User: The target is an SCP2 sterol-binding domain-containing protein from an Actinomycetes bacterium, and the binder is a minibinder of 93 residues.
Target sequence: MGGLNMPEFPTEDWFQAYVEAINASEEYAEFAATWEGDVVIQIDAEPDKGVTEDVHGLLDLWHGGCRGGGIVDEERAAAAEFAVRAPYSRWKDVIHGDLEPIKGLVQGKLRVRGDLPKILRYVKGTQELAYIAGQVDTTFPDES
Starting binder sequence: EEPSPLELLLELIIAVQQIADDDDEELAIETLRIFVHAIEDAAETDGLEEGPDWEFIRRIIRELQDWLDNGNGSIREMLESVREQLEEQIESQ

Predicted starting complex, target first:
């Protein structure tokens, strides 16, 4: 039991660790200094991989930081200005560094609800958010 | 629901135009380079070349890369020319 404290993706603990990591990044603070708008990470269930229901992770991104976040219900998720949607396994690929987020958008593997050009204008911020997610010490339900 | 490859490329061009219109041409160029690299990488690894518009997209990407390599002329004029080509192609679908 006494291994590393490694939150499981996609749990509430994982999103709290992710929010803390975002707020620790000087690079994100620079790249997203003018960003305004909350973003939901929508994770579609893959029951055969241990994710039995969809998860909506809210990130209250604001001026180079994240004012808070965590798992929210569908009603709160729908109220967010942006959502980025993909199945659990694609998000796992992003976290492992196996799916670069801009490539994922180009390929249609990550789907955006909201003003896509606004998100694309912040490409370095988007890349940094994916990099930060990969820096969270993460466990996955489909990996023993 | 899912934008076509042409529509996605148009959205990318619009995003770069907005950066250039905010008088940040250096960021616009950097952003454009990132997009071109992502598209070229996707073509090499994941079947982007299977779409009906691939030959047109390939020409657009080559035009963008040639501009990035040469650095000649106005980025705003180049982006507007590319946008017009994309809009015309989409309308012809």
């Amino acid at each position: 039991m006494g291994g590393l404290n490694m939150p499981e993706f996609p749990t509430e603990d994982w999103f709290q660790a992710y929010v803390e990591a975002i707020n620790a990044s000087e690079e994100y603070a620079e790249f997203a200094a003018t960003w305004e708008g909350d973003v939901v990470i929508q994770i579609d269930a893959e029951p055969d991989k241990g994710v039995t229901e969809d998860v909506h992770g809210l990130l209250d991104l604001w001026h180079g930081g994240c004012r808070g976040g965590g798992i929210v219900d569908e009603e709160r998720a729908a109220a967010a200005e942006f959502a980025v949607r993909a199945p659990y396994s694609r998000w796992k690929d992003v976290i492992h560094g196996d799916l670069e987020p801009i490539k994922g958008l180009v390929q249609g593997k990550l789907r955006v609800r909201g003003d896509l050009p606004k998100i694309l204008r912040y490409v370095k911020g988007t890349q940094e958010l994916a990099y930060i997610a990969g820096q969270v010490d993460t466990t996955f339900p489909d990996e023993s | 629901e899912e934008p076509s490859p042409l529509e996605l490329l148009l959205e990318l061009i619009i995003a770069v135009q907005q950066i250039a219109d905010d008088d940040d041409e250096e960021l616009a160029i950097e952003t454009l380079r990132i997009f071109v690299h992502a598209i070229e990488d996707a073509a090499e690894t994941d079947g982007l070349e299977e779409g009906p518009d691939w030959e047109f997209i390939r020409r657009i990407i080559r035009e963008l890369q040639d501009w990035l390599d040469n650095g000649n002329g106005s980025i705003r004029e180049m982006l507007e020319s590319v946008r017009e080509q994309l809009e015309e192609q989409i309308e012809s679908q």
The structures are computed, and so is every effect, which is read from a structure prediction model's score for the interface; nothing here is measured. Is it true that E11D/A15N/E30D/I34F would leave binding to the target unaffected?

Expert: No, predicted binding drops by a large margin, so the starting design stays the current lead. In that lead, Glu11 and Ala15 on the binder's first helix pack against the target's Leu116 and Pro117, and Ala15 also reaches Leu120. On the second helix, Glu30 forms a salt bridge with the target's Lys124 and Ile34 packs on Val123. With the four changes, the model no longer places the binder reliably, so there are no new contacts to compare. Polar Asn15 and bulky Phe34 may suit this apolar surface poorly, but the changes can't be separated.

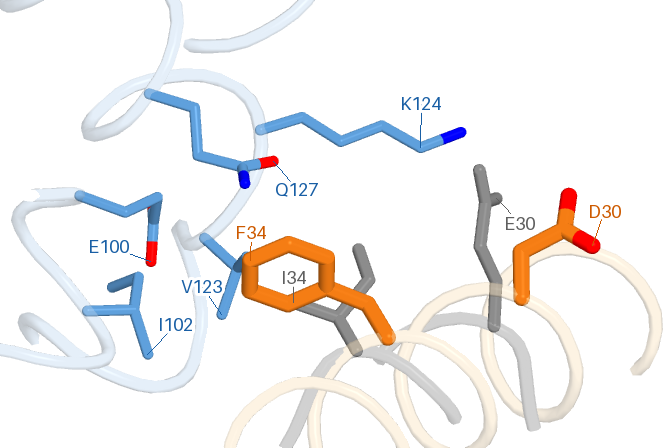
Close-up of I34F and E30D beside the target's Ile102, Val123 and Lys124, with the old side chains gray, the new ones orange and the target's residues blue. In every panel, a dashed line is a polar contact in that particular model; the description keeps to bonds found in a majority of the models.

User: Please excuse the basic question, but what does L27I/F35I do to affinity for the target?

Expert: It raises it, by prediction, and both changes carry forward into the current lead. Both residues are on the second helix. Leu27 only grazes the target's Lys124, whereas Ile27 packs on Arg121. Phe35 packs on Ile102, Leu120 and Val123, while Ile35 touches Ile102, Val106 and Leu120 only lightly. Elsewhere, the binder's Pro3 gains Arg111, Ala15 gains Leu116, and Leu12 moves from Leu120 to Val106; Leu8 loses Val106 and Glu11 loses Pro117. Perhaps the smaller side chain at 35 lets the helices settle differently, though the pair is not tested apart.

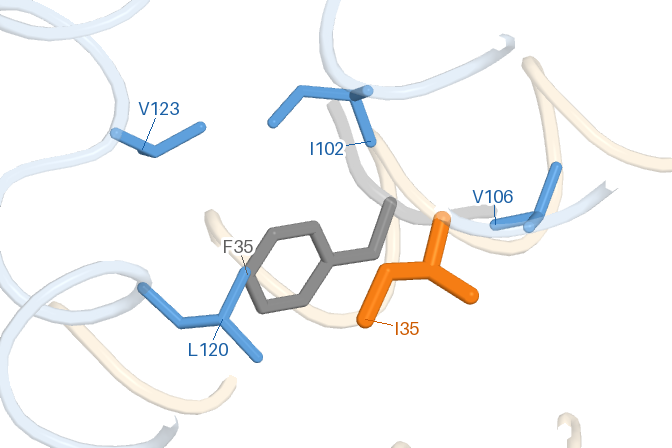
Close-up of F35I with the target's Ile102, Val106, Leu120 and Val123.

User: Might the E2I/I27Y/E30V/A42Y variant be expected to bind the target more poorly?

Expert: Yes, much poorer binding is predicted, and the current lead stands. In it, Glu2, in the loop before the first helix, lies close to the target's Gly108 and Arg111. On the second helix, Ile27 packs on Arg121, Glu30 pairs with Lys124, and Ala42 fits against Lys103 and Gln107. The changed design has no reliable predicted placement, so its contacts can't be read. Removing two negative charges that face a basic surface is a plausible part of the loss, as is the added bulk of two tyrosines.

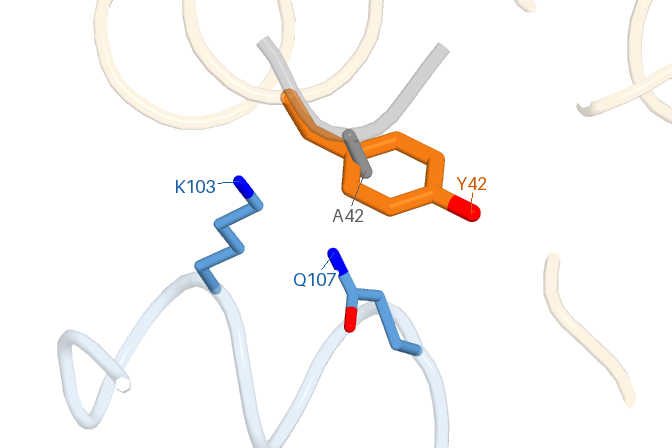
Close-up of A42Y with the target's Lys103 and Gln107.

User: Consider L8Q/D22K. Does it raise, lower, or preserve binding to the target?

Expert: It lowers it, according to the prediction, so neither change is kept. Both positions are on the first helix. Leu8 packs on the target's Gly108; Gln8 instead uses its side chain to hydrogen-bond the backbone there. Asp22 forms a salt bridge with Arg121, but Lys22 has no lasting contact with the target. A likely reason is charge: lysine can't replace aspartate as a partner for arginine. How much the change at 8 adds is unknown.

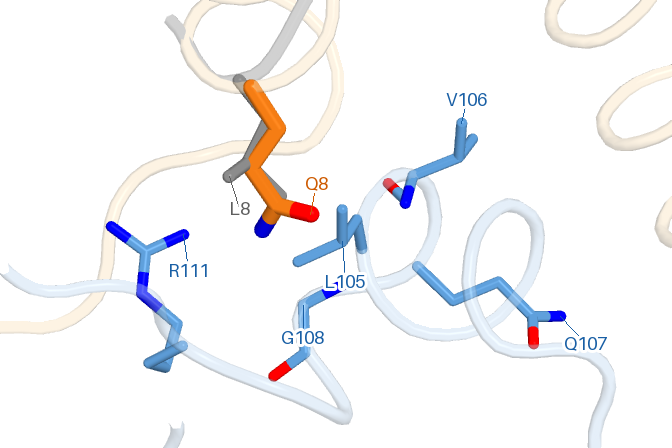
Close-up of L8Q with the target's Leu105, Val106, Gln107, Gly108 and Arg111.

User: Is it true that Q18S/D24E would leave binding to the target unaffected?

Expert: Yes, it is predicted to be essentially unaffected, and the current lead is retained. Ser18, on the first helix, still packs on the target's Pro117 as Gln18 does. Glu24, in the loop after that helix, keeps the salt bridge that Asp24 makes with Arg121. Keeping the negative charge at 24 probably helps explain the small effect.

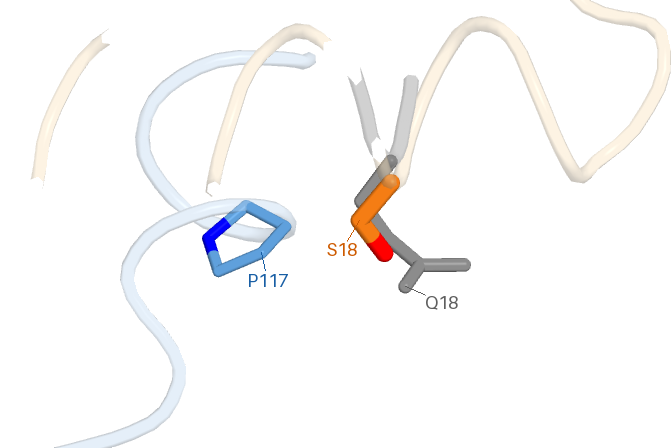
Close-up of Q18S with the target's Pro117.

User: Please excuse another basic question, but what does E2A/L8Y/I39H do to affinity for the target?

Expert: It reduces it, by prediction, and the current lead is unchanged. Tyr8 actually gains contacts: its side chain hydrogen-bonds the backbone of the target's Leu105 and packs on Val106, Gly108 and Arg111, where Leu8 packs on Gly108 alone. But Ala2 loses Glu2's light contact with Gly108 and Arg111, and His39, on the second helix, only grazes the Val106 that Ile39 packs against. Further off, Glu30 loses its salt bridge with Lys124, and Thr31 its hydrogen bond to Leu120's backbone. Polar histidine may suit Val106 less well than isoleucine, though three changes are mixed here.

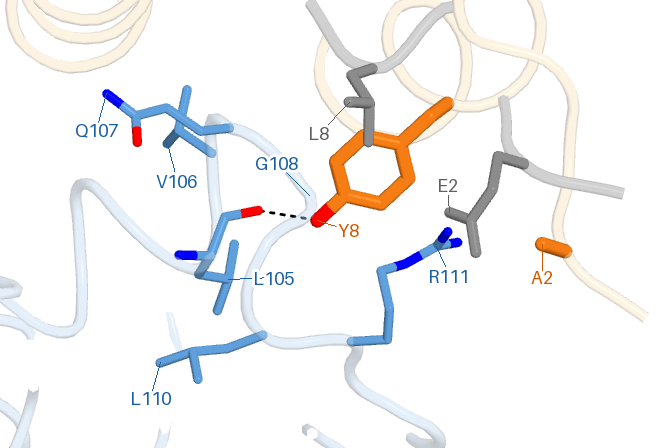
Close-up of L8Y and E2A with the target's Leu105, Val106, Gly108 and Arg111.

User: Might the E11D/D46N/L48F variant be expected to bind the target more poorly?

Expert: Yes, poorer binding is predicted, and the changes are dropped. In the current lead, Glu11 forms a salt bridge with the target's Arg111 and packs on Leu116; the shorter Asp11 only brushes Leu116. Asp46, at the end of the second helix, pairs with Lys103, but uncharged Asn46 has no steady contact. Phe48, in the following loop, does gain packing on Val106. The two lost salt bridges may outweigh that gain.

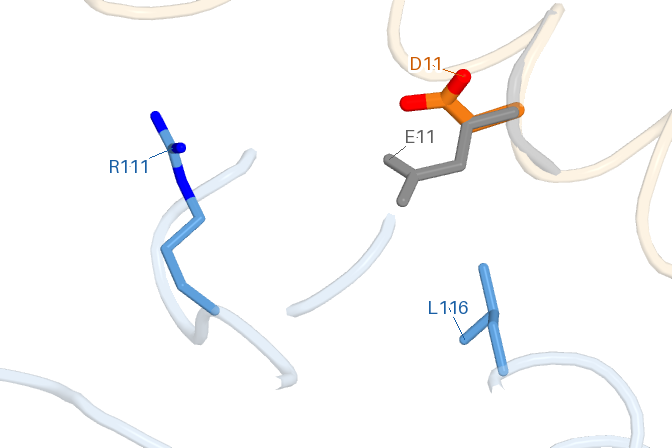
Close-up of E11D with the target's Arg111 and Leu116.

User: Consider L12Y alone. Does it raise, lower, or preserve binding to the target?

Expert: It preserves it, as far as the prediction shows, so Leu12 stays in the current lead. Leu12, on the first helix, packs on the target's Val106. Tyr12 packs on Leu105, Val106, Leu116 and Leu120, and its side chain hydrogen-bonds Leu105's backbone. The contacts don't explain why so much extra contact brings no predicted gain.

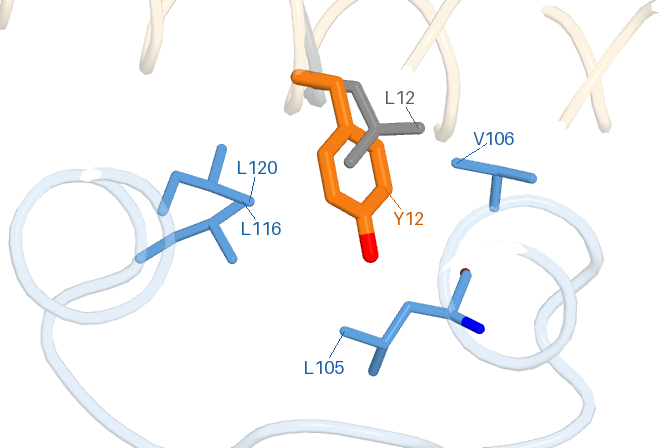
Close-up of L12Y with the target's Leu105, Val106, Leu116 and Leu120.

User: Is it true that I34L would leave binding to the target unaffected?

Expert: No, predicted binding rises, and Leu34 joins the current lead. This is a single change, so the gain belongs to it. Yet the contacts don't explain it: Ile34, on the second helix, packs on the target's Ile102 and Val123, while Leu34 keeps only Val123. Nearby, the binder's Asp46 gains packing on Gln107, but Glu30 loses its salt bridge with Lys124 and Ala42 its contact with Lys103.

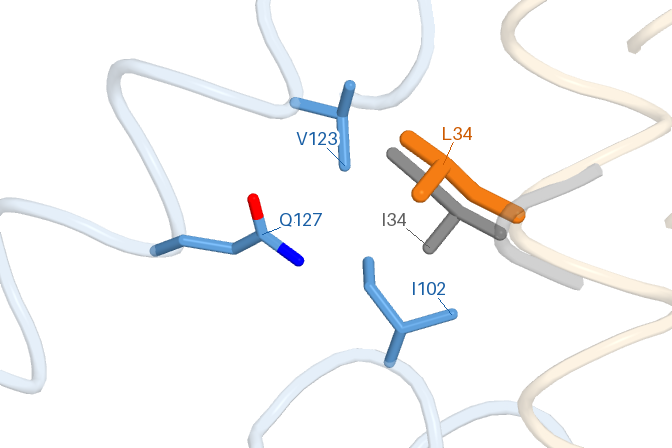
Close-up of I34L with the target's Ile102, Val123 and Gln127.

User: What does T31L/A38F/D46E, all on the second helix, do to affinity for the target?

Expert: It reduces it, by prediction, and the current lead holds. Leu31 still packs on the target's Leu120 but can't make Thr31's side-chain hydrogen bond to the backbone there. Phe38 packs on Ile102, Lys103 and Val106, just as Ala38 does, and its backbone gains a hydrogen bond to Gln107. Glu46 pairs with Lys109, giving up Asp46's salt bridge with Lys103 and its contacts with Gln107. The bulk of Phe38 may disturb the fit, since Leu8, Asp24 and Asp41 each lose some packing, but no single change can be blamed.

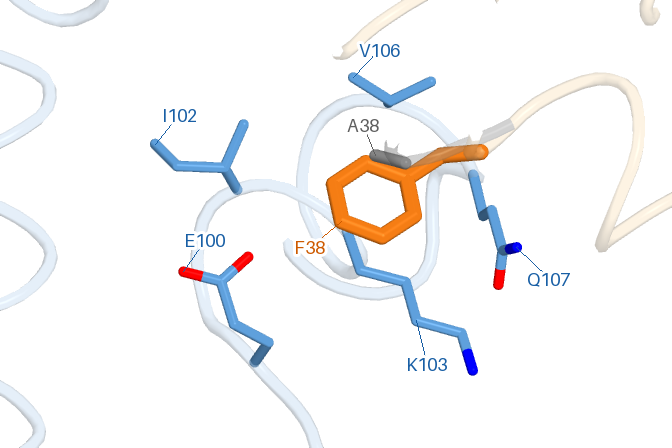
Close-up of A38F with the target's Ile102, Lys103, Val106 and Gln107.

User: Might the L8V/I19M variant be expected to bind the target more poorly?

Expert: No, predicted binding is similar, and the current lead keeps Leu8 and Ile19. Both lie on the first helix. Val8 holds on to the target's Gln107 and Gly108 and adds Val106; Met19 packs on Pro117, Leu120 and Arg121, as Ile19 does. Each change swaps one apolar side chain for another, which probably accounts for the small effect.

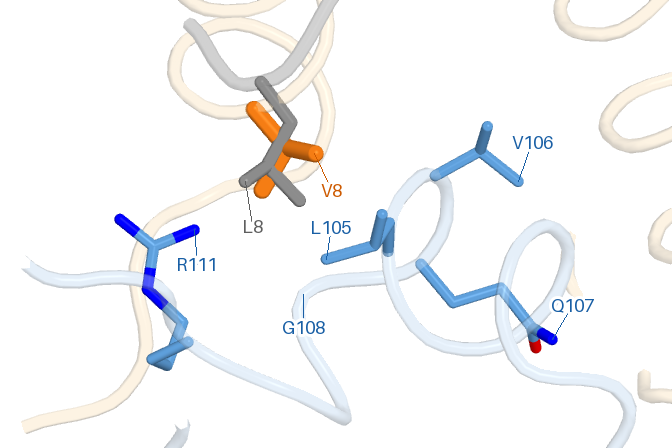
Close-up of L8V with the target's Val106, Gln107 and Gly108.

User: Consider L12F/V16T/D24L/L48E. Does it raise, lower, or preserve binding to the target?

Expert: It raises it, by prediction, and all four changes enter the current lead. Phe12 packs on the target's Leu105, Val106, Leu116 and Leu120, where Leu12 reaches only Val106. Leu24 still packs on Arg121 but gives up Asp24's salt bridge. Positions 16 and 48 have no steady target contact before or after. Phe12's broad apolar ring is a plausible contributor, but Tyr12 makes similar contacts without a predicted gain, so the credit stays shared.

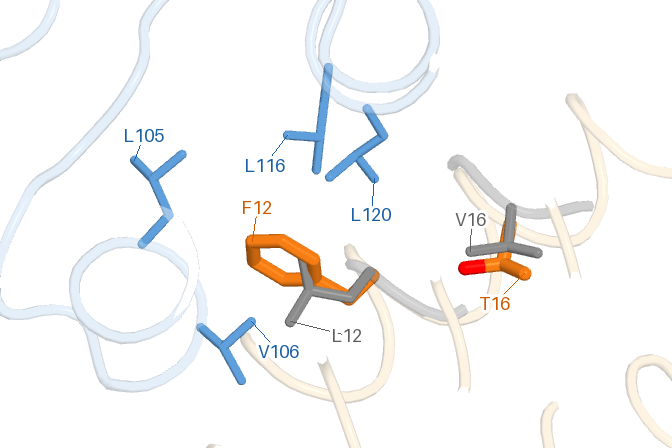
Close-up of L12F and V16T with the target's Leu105, Val106, Leu116 and Leu120.

User: Is it true that F12S/T31V/L34Q/D41Y would leave binding to the target unaffected?

Expert: No, predicted binding drops by a large margin, and the current lead survives intact. Ser12 barely reaches the target's Val106, losing Phe12's packing on Leu105, Leu116 and Leu120. On the second helix, Gln34 keeps Ile102 but loses Val123, and Tyr41 still packs on Lys103 without Asp41's salt bridge. Val31 keeps Leu120 and adds Val123. Small, polar serine is probably a poor filler for the apolar patch, though the other changes may share the blame.

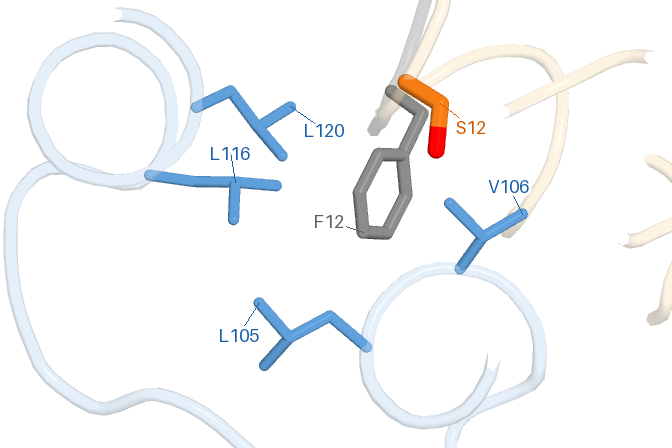
Close-up of F12S with the target's Leu105, Val106, Leu116 and Leu120.

User: What does A42L do to affinity for the target?

Expert: It leaves it alone, by prediction, and Ala42 remains in the current lead. Toward the end of the second helix, alanine and leucine both pack on the target's Gln107. The larger side chain finds no additional partner, which may be why nothing is gained.

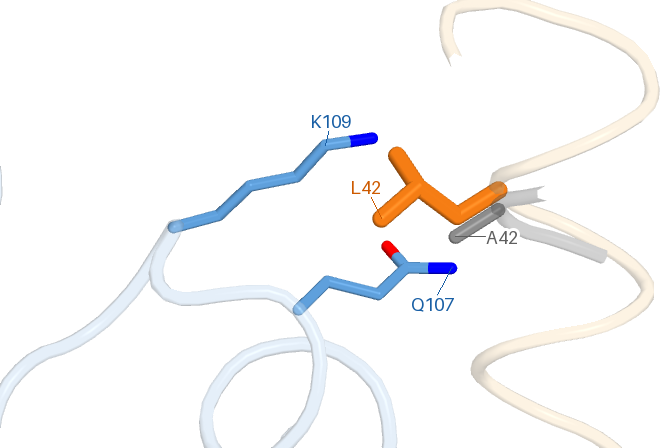
Close-up of A42L with the target's Gln107 and Lys109.

User: Might the P3Y/E11H variant be expected to bind the target more poorly?

Expert: Yes, poorer binding is predicted, so the current lead keeps Pro3 and Glu11. Pro3, in the loop before the first helix, packs on the target's Arg111, while Tyr3 has no steady contact. His11 touches Leu116 as lightly as Glu11 does. Losing the Arg111 contact may matter, and so may removing an acid near that arginine; the pair doesn't tell them apart.

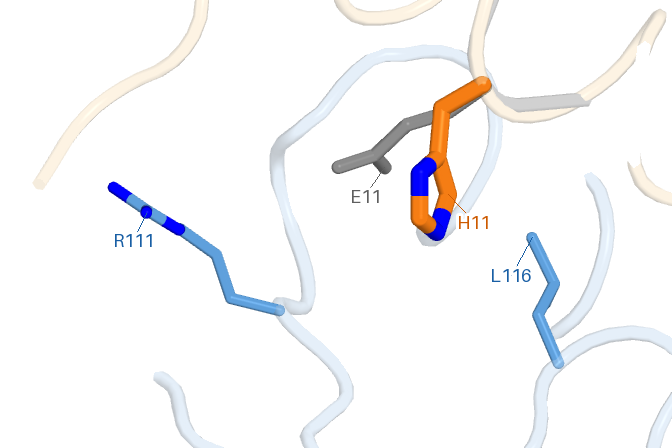
Close-up of E11H with the target's Arg111 and Leu116.

User: Consider I61L/M78L. Does it raise, lower, or preserve binding to the target?

Expert: It preserves it, by prediction, and neither change is adopted. Residue 61 is on the binder's third helix and 78 on its fourth, and neither has steady target contact before or after. Exchanging similar apolar side chains away from the interface would be expected to do little.

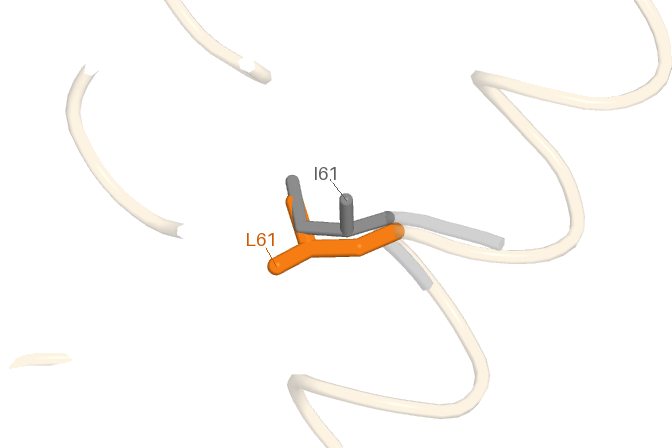
Close-up of I61L, with no target residue near enough to be drawn.

User: Is it true that I19V would leave binding to the target unaffected?

Expert: Yes, it is predicted to be essentially unaffected, and Ile19 stays in the current lead. Val19 still packs on the target's Arg121 but loses Pro117 and Leu120, and the binder's Leu34 loses Val123. The remaining contacts don't show why these losses cost so little.

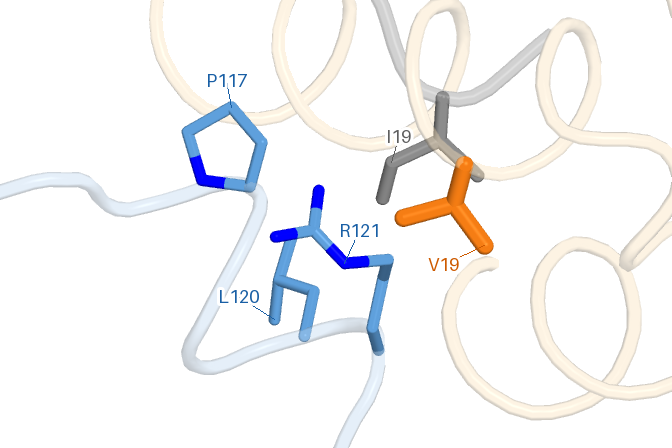
Close-up of I19V with the target's Pro117, Leu120 and Arg121.

User: What does T31V/H37E/R58Q do to affinity for the target?

Expert: It raises it, by prediction, and all three changes are carried forward. On the second helix, Val31 packs on the target's Leu120 just as Thr31 does. His37 has no steady contact, whereas Glu37 packs on Lys103 and forms a salt bridge with it. Residue 58, on the third helix, touches nothing on the target either way. The new salt bridge is the likeliest contributor, though it isn't tested alone.

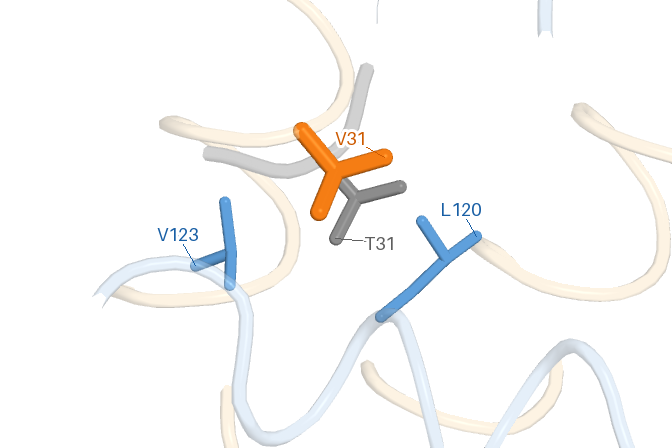
Close-up of T31V with the target's Leu120 and Val123.

User: Which design is the overall best, and what does this target want from a binder?

Expert: The last design is the best, with a predicted interface far better than the start's. It carries L12F, V16T, D24L, L27I, T31V, I34L, F35I, H37E, L48E and R58Q.
Final binder sequence: EEPSPLELLLEFIIATQQIADDDLEEIAIEVLRLIVEAIEDAAETDGEEEGPDWEFIQRIIRELQDWLDNGNGSIREMLESVREQLEEQIESQ

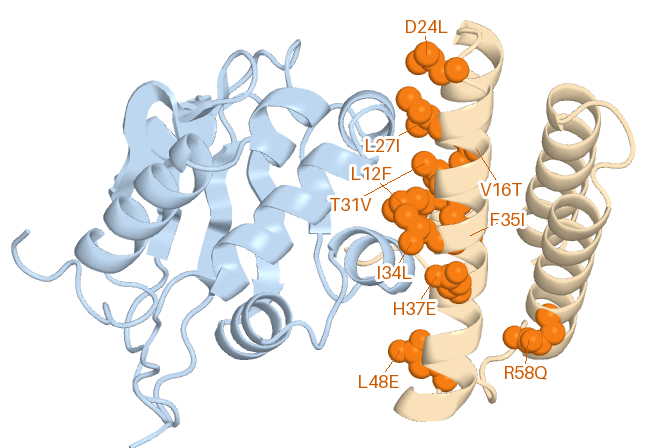
The whole final complex, target pale blue and binder pale orange, with the side chains that differ from the start as orange spheres.

The predictions favor two binder helices that pair apolar side chains with acidic ones. On the first, position 12 faces the target's Leu105, Val106, Leu116 and Leu120: Phe sits in an improved design, Tyr is neutral, and small, polar Ser appears in a much weaker one. Positions 8 and 19 tolerate apolar swaps, while Gln or Tyr at 8 occurs only in weaker designs.

On the second helix, Leu at 34 is the one gain pinned to a single change; Phe and Gln there fall in much weaker designs. Ile at 27 and 35 arrives as a favorable pair. Position 42 accepts Ala or Leu, but Tyr there comes with a large predicted loss.

The target's basic residues call for acids: Glu11 near Arg111, Asp22 at Arg121, Glu37 and Asp41 at Lys103, and Asp46 at Lys103 or Lys109. Replacing the acid at 11, 22, 41 or 46 occurs only in weaker designs, always alongside other changes. Position 24 is more forgiving, since Leu there sits in an improved design. What the predictions advise against is a positive charge facing Arg121, a small polar residue at 12, and added bulk where the second helix lies close to the target.